The target was a protein adenylyltransferase from Methanopyri: MSRGDVPDWYVKYLRRRYRLFLEYVRRWRYWVRRIAEVIRERVDPRAEVIVFGSVVKGRATGGSDVDVLVVTERARELRPHEVAGIVEEELDLPEDHPFEFHLTTPEGFETRWRRFLDEYERVG

The starting design was a nanobody: QVQLQESGGGLVQAGGSLRLSCAASGSSRSIGVAGWYRQAPGKQREFVAISNDAYSHYAGSVKGRFTISRDNAKNTVYLQMNSLEPEDTAVYYCNVLLGFGSYWGQGTQVTVSA

All structures and binding outcomes here were computed, not measured. Numbering runs sequentially along each chain, and swaps always refer to the nanobody.

At the start, the nanobody's V33, I50, N52 and Y55 gathered around the target helix bearing W9, Y10 and Y13. In CDR3, F100 lay against a patch including target R17, L20, F21 and P98. In CDR1, R29 formed a salt bridge with target D65.

## Variant 1: F100S

F100S put a small polar side chain where the ring had touched target L20, F21 and P98. The variant ranked far lower than the start and could not be placed reliably. Serine probably left this hydrophobic patch uncovered.

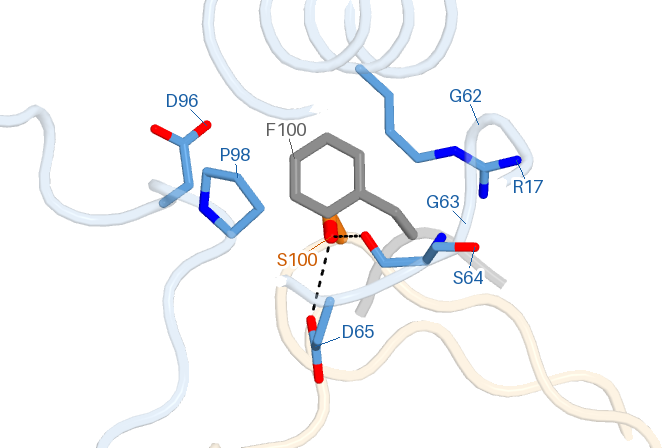
F100S is shown with the old side chain gray, the new one orange, and target residues including R17, S64 and P98 blue. Throughout, dashed lines are the polar contacts of just the one model drawn; some don't hold up in repeat predictions, and the text doesn't count them.

## Variant 2: F100L

F100L replaced the same ring with a smaller hydrophobic group. The modelled interaction got stronger, and this became the working design. Leucine retained target R17, L20, F21 and P98, and its backbone gained hydrogen bonds to target S64 and D65, although binder I50 lost target P7. It may have covered the patch while letting the loop settle more comfortably.

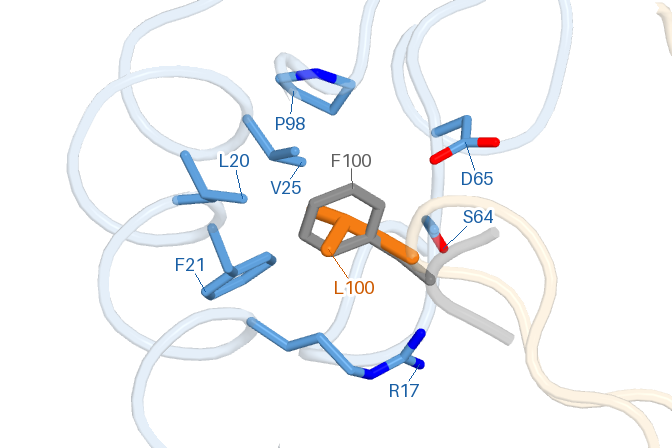
F100L is shown beside target R17, L20, F21 and P98.

## Variant 3: I50S+S56D+G101S

Binder I50 had rested on target W9 and Y10, S56 had grazed W9, and the G101 backbone had hydrogen-bonded to target R17. The triple swap was far inferior to the working design by the score, with no dependable pose. Lost hydrophobic cover at position 50 was one plausible cause, though no swap was isolated.

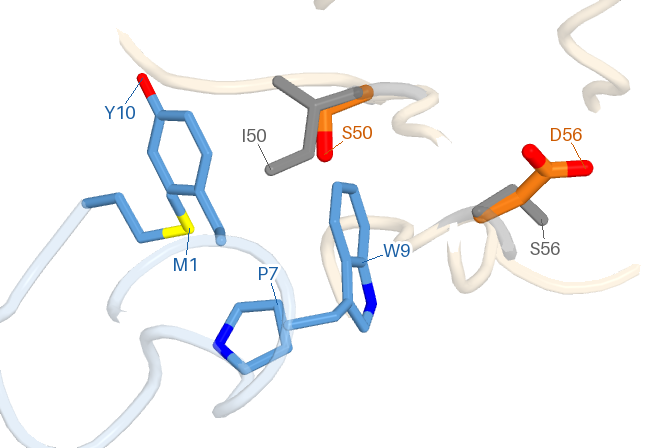
I50S and S56D are overlaid on the earlier pose near target W9 and Y10.

## Variant 4: L97F

L97F enlarged a CDR3 side chain lying against target Y13 and R17. Predicted affinity fell sharply. The nanobody adopted a different pose, with F97 on target R15, Y18 and R19. The ring may have been hard to accommodate at the original site in this background.

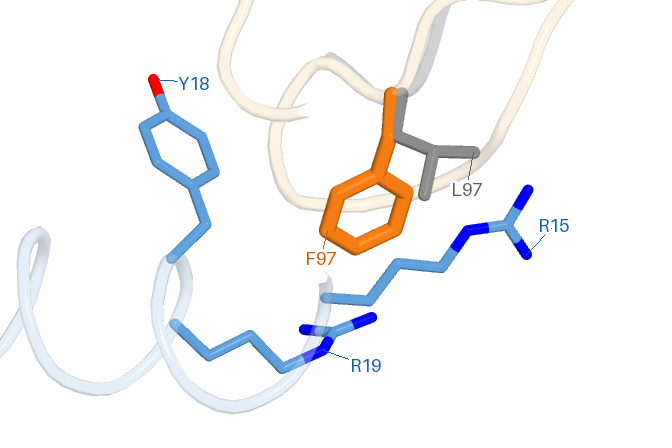
L97F is shown with the binders superposed, beside target R15, Y18 and R19.

## Variant 5: H57M+G101D

Binder H57 had hydrogen-bonded to the backbone of target D5 and touched P7, while G101 had bonded to target R17. With both swapped, the modelled interaction got much weaker, and no clear pose emerged. Methionine could not replace histidine's hydrogen bond, and aspartate might have strained CDR3.

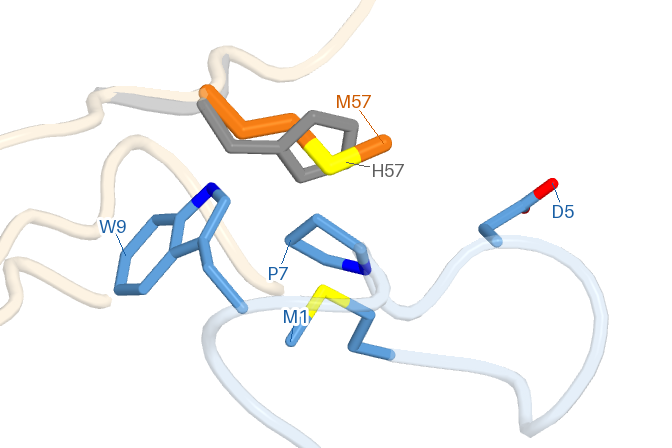
H57M is overlaid on the earlier pose near target D5 and P7.

## Variant 6: I50F

I50F introduced a ring where isoleucine had met target W9 and Y10. It ranked far lower and had no reliable placement. Hydrophobicity alone seemed insufficient here, perhaps because the space suited a compact, branched side chain.

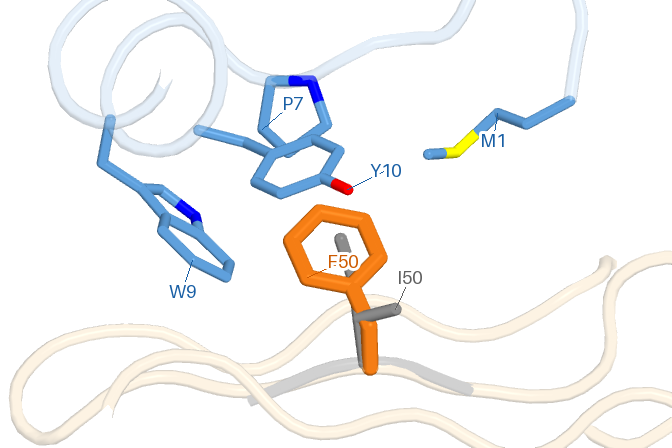
I50F is overlaid on the earlier pose beside target W9 and Y10.

## Variant 7: R29I+S51D+Y55G

Binder R29 had paired with target D65 and hydrogen-bonded to the backbone of target H97 and F99. Binder Y55 had leaned on target W9, which S51 only brushed. Together the swaps were expected to reduce affinity greatly, and the pose was uncertain. Removing a salt bridge and an aromatic contact could both have contributed.

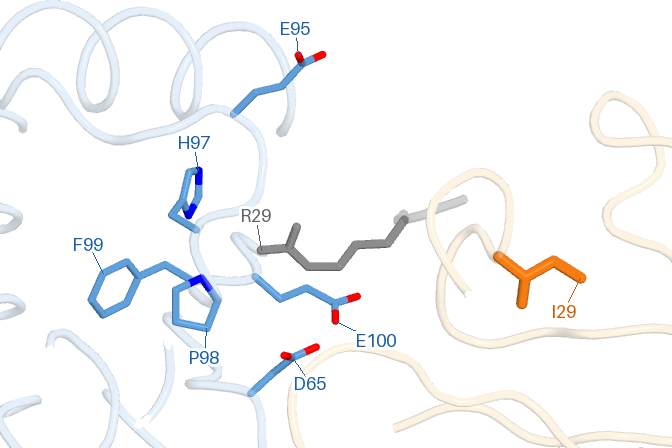
R29I is overlaid on the earlier pose near target D65, H97 and F99.

## Variant 8: G32P+N52A

Binder G32 had skimmed target Y13, and N52 had sat against target W9. This pair proved far inferior by the score, without a trustworthy pose. Proline may have distorted CDR1, or alanine may have offered the tryptophan too little surface.

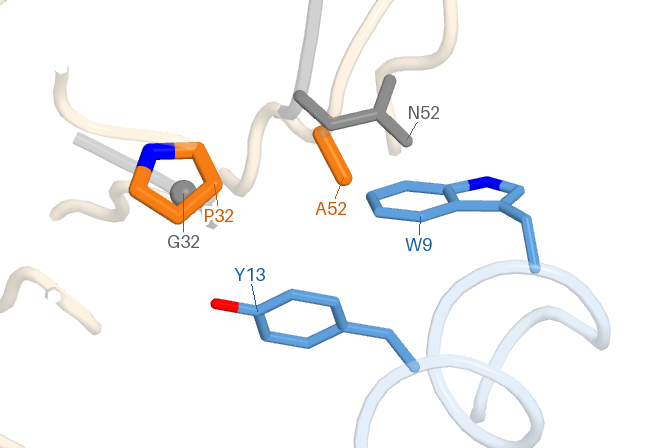
G32P and N52A are overlaid on the earlier pose beside target W9 and Y13.

## Variant 9: R29Y

R29Y changed only the arginine that had bridged to target D65. The modelled interaction weakened drastically, leaving no settled pose. The likely reason was that neutral tyrosine could reproduce neither the charge pairing nor arginine's spread of hydrogen bonds.

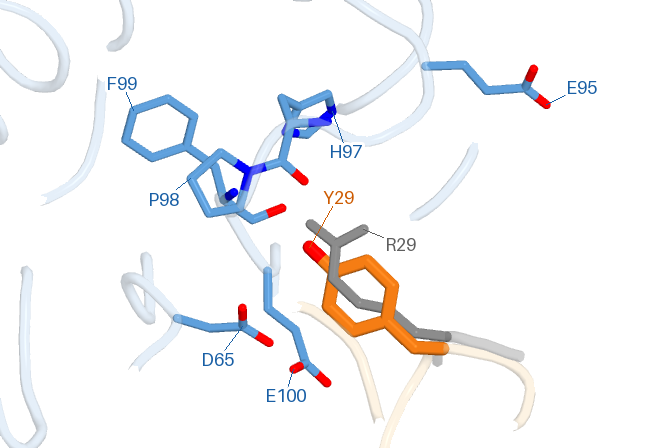
R29Y is overlaid on the earlier pose near target D65, H97 and F99.

## Variant 10: R29K+G99I+G101R

These swaps kept a positive charge at the position facing target D65 and enlarged two glycines whose backbones had bonded to target R17. The variant ranked far below the working design, and its placement was unreliable. Lysine might have been a poor substitute, or the added bulk might have crowded CDR3.

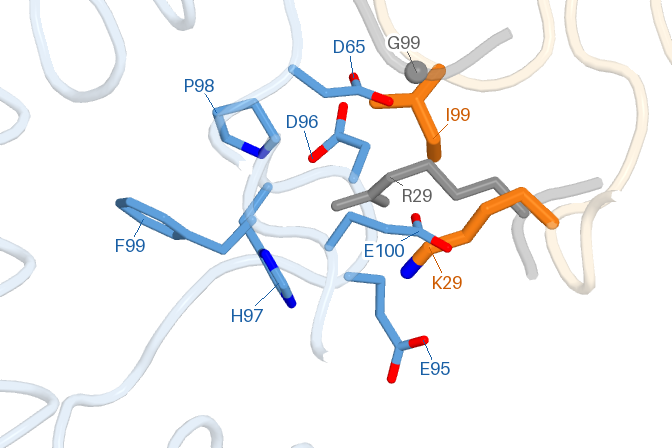
R29K and G99I are shown with target D65, D96 and H97.

## Variant 11: H57L

H57L put leucine in place of the histidine touching target D5 and P7. A large drop in predicted affinity followed, with no convincing pose. Like methionine earlier, leucine lacked a side-chain hydrogen-bond donor, suggesting that the bond to the target backbone mattered.

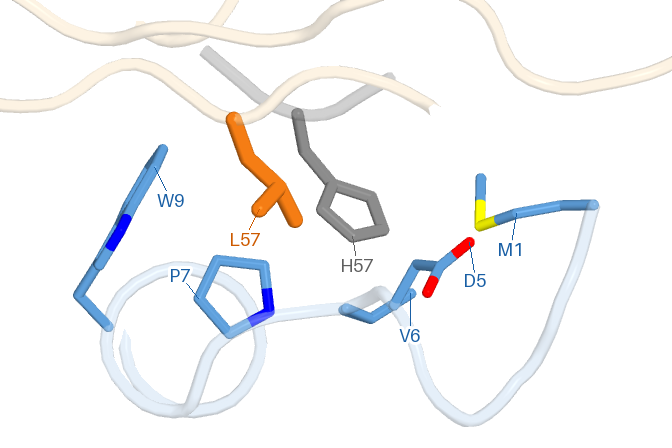
H57L is shown near target D5, P7 and W9.

## Variant 12: S28T+L98M+L100F

Binder S28 had grazed target E100, L98 had brushed target R17 and D65, and L100 had covered the hydrophobic patch. The combination ranked lower. The restored ring also reached target V25, and T28 and M98 remained peripheral, but binder R29 lost its bond to target F99. This fitted the earlier preference for leucine at position 100, without isolating it.

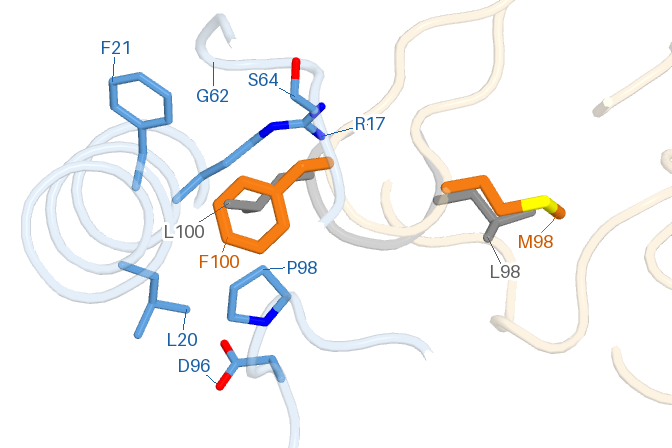
L100F and L98M are shown with target R17, L20, F21 and P98.

## Variant 13: V33E

V33E placed an acid where valine had nestled among target W9, Y10 and Y13. By the score it was far inferior, and no pose was dependable. Burying a charge among these rings was probably costly.

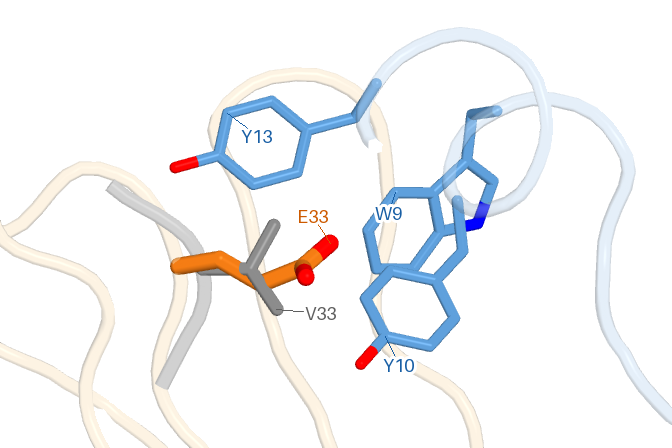
V33E is overlaid on the earlier pose among target W9, Y10 and Y13.

## Variant 14: S28T+G32I+Y55N

Binder S28 and G32 had lightly touched target E100 and Y13, respectively, while Y55 had rested on target W9. The modelled interaction grew stronger, and all three swaps joined F100L in the working design.

T28 now sat against target P80, H81, A84 and F101, hydrogen-bonding to target E100 and the F101 backbone. I32 reached target Y13, E95 and D96, and N55 kept the W9 contact. Binder R29 gained target E100 but lost its bonds to the target backbone, and binder D53 came near the like-charged target E95. A broader CDR1 footprint probably outweighed these costs. S28T had made no such contacts in variant 12, so its role seemed to depend on the accompanying swaps.

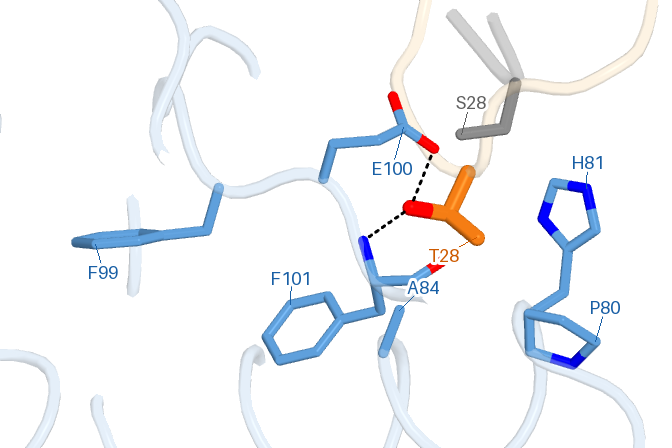
S28T is shown with target P80, H81, A84, E100 and F101.

## Variant 15: L97F+S102K

In the working design, L97 touched target Y13, and S102 had no steady partner. The pair was expected to enhance affinity and was carried forward. F97 lay against target Y13 and R17, while K102 only grazed target G63. Since L97F had fared badly in variant 4, the remodelled CDR1 or the new lysine may have helped accommodate the ring.

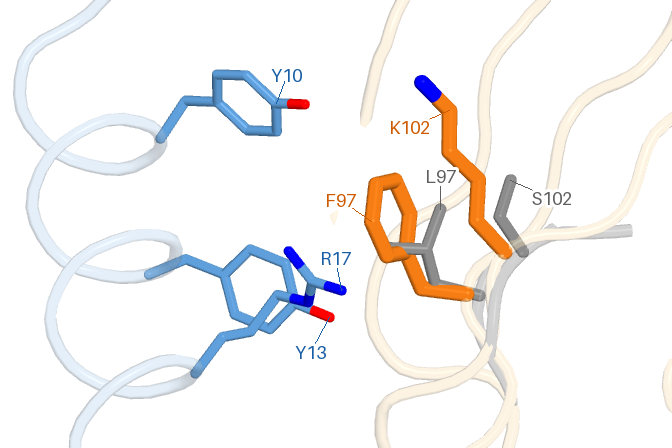
L97F and S102K are shown with target Y10, Y13 and R17.

## Variant 16: A54E+L98I

Neither binder A54 nor L98 had held a steady target contact. The ranking was essentially unchanged, so the working design stayed as it was. E54 still had no steady partner and I98 merely brushed target D65, consistent with peripheral positions, although some CDR1 contacts shifted.

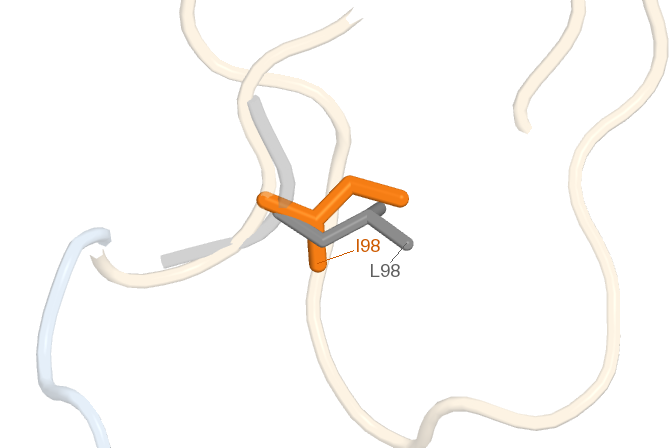
L98I is shown with no target residue close enough to draw.

## Variant 17: S27A+G99D+Y103W

Binder S27 had hydrogen-bonded to target H81 and E100. Binder G99 had skimmed target Y13, D96 and H97, and Y103 had grazed target D65. The modelled interaction became far weaker, with no reliable pose. Losing the serine hydroxyl or bringing an acid near target D96 might have been responsible, but the effects could not be separated.

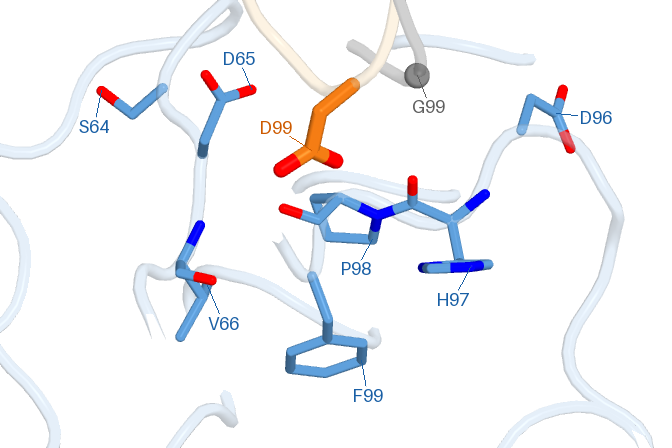
G99D is overlaid on the earlier pose near target D65, D96 and H97.

## The final design

Variant 15 was the best overall, carrying S28T+G32I+Y55N+L97F+F100L+S102K. It ranked far above the start, with a confidently predicted interface.

Its sequence was: QVQLQESGGGLVQAGGSLRLSCAASGSTRSIIVAGWYRQAPGKQREFVAISNDANSHYAGSVKGRFTISRDNAKNTVYLQMNSLEPEDTAVYYCNVFLGLGKYWGQGTQVTVSA

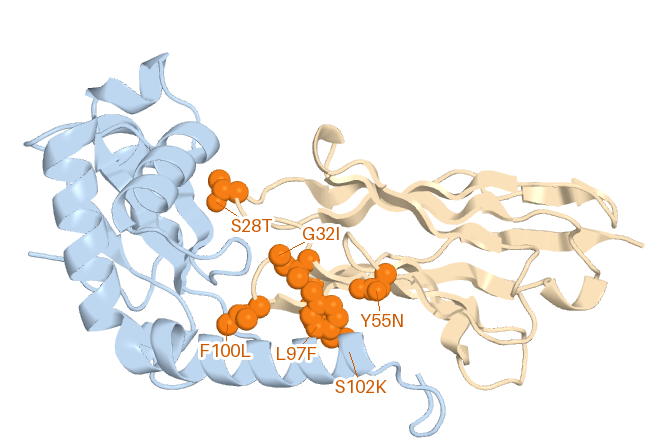
The final complex is shown with the target pale blue, the binder pale orange, and side chains that differ from the start as orange spheres.

## What the predictions favored

The predictions favored compact hydrophobic side chains at binder V33 and I50 against the target's aromatic helix, and leucine at binder position 100 against target L20, F21 and P98. The key polar partners were binder R29 for target D65 and E100, and binder H57 for the target D5 backbone. Binder S27, T28 and I32 extended the CDR1 interface, while F97 was favored only alongside other swaps.

The predictions argued against an acid at binder position 33, a ring at 50, serine at 100, and uncharged or nonpolar replacements for R29 and H57, respectively. Replacing binder G99 or G101 also looked risky, though this was only tried in combinations.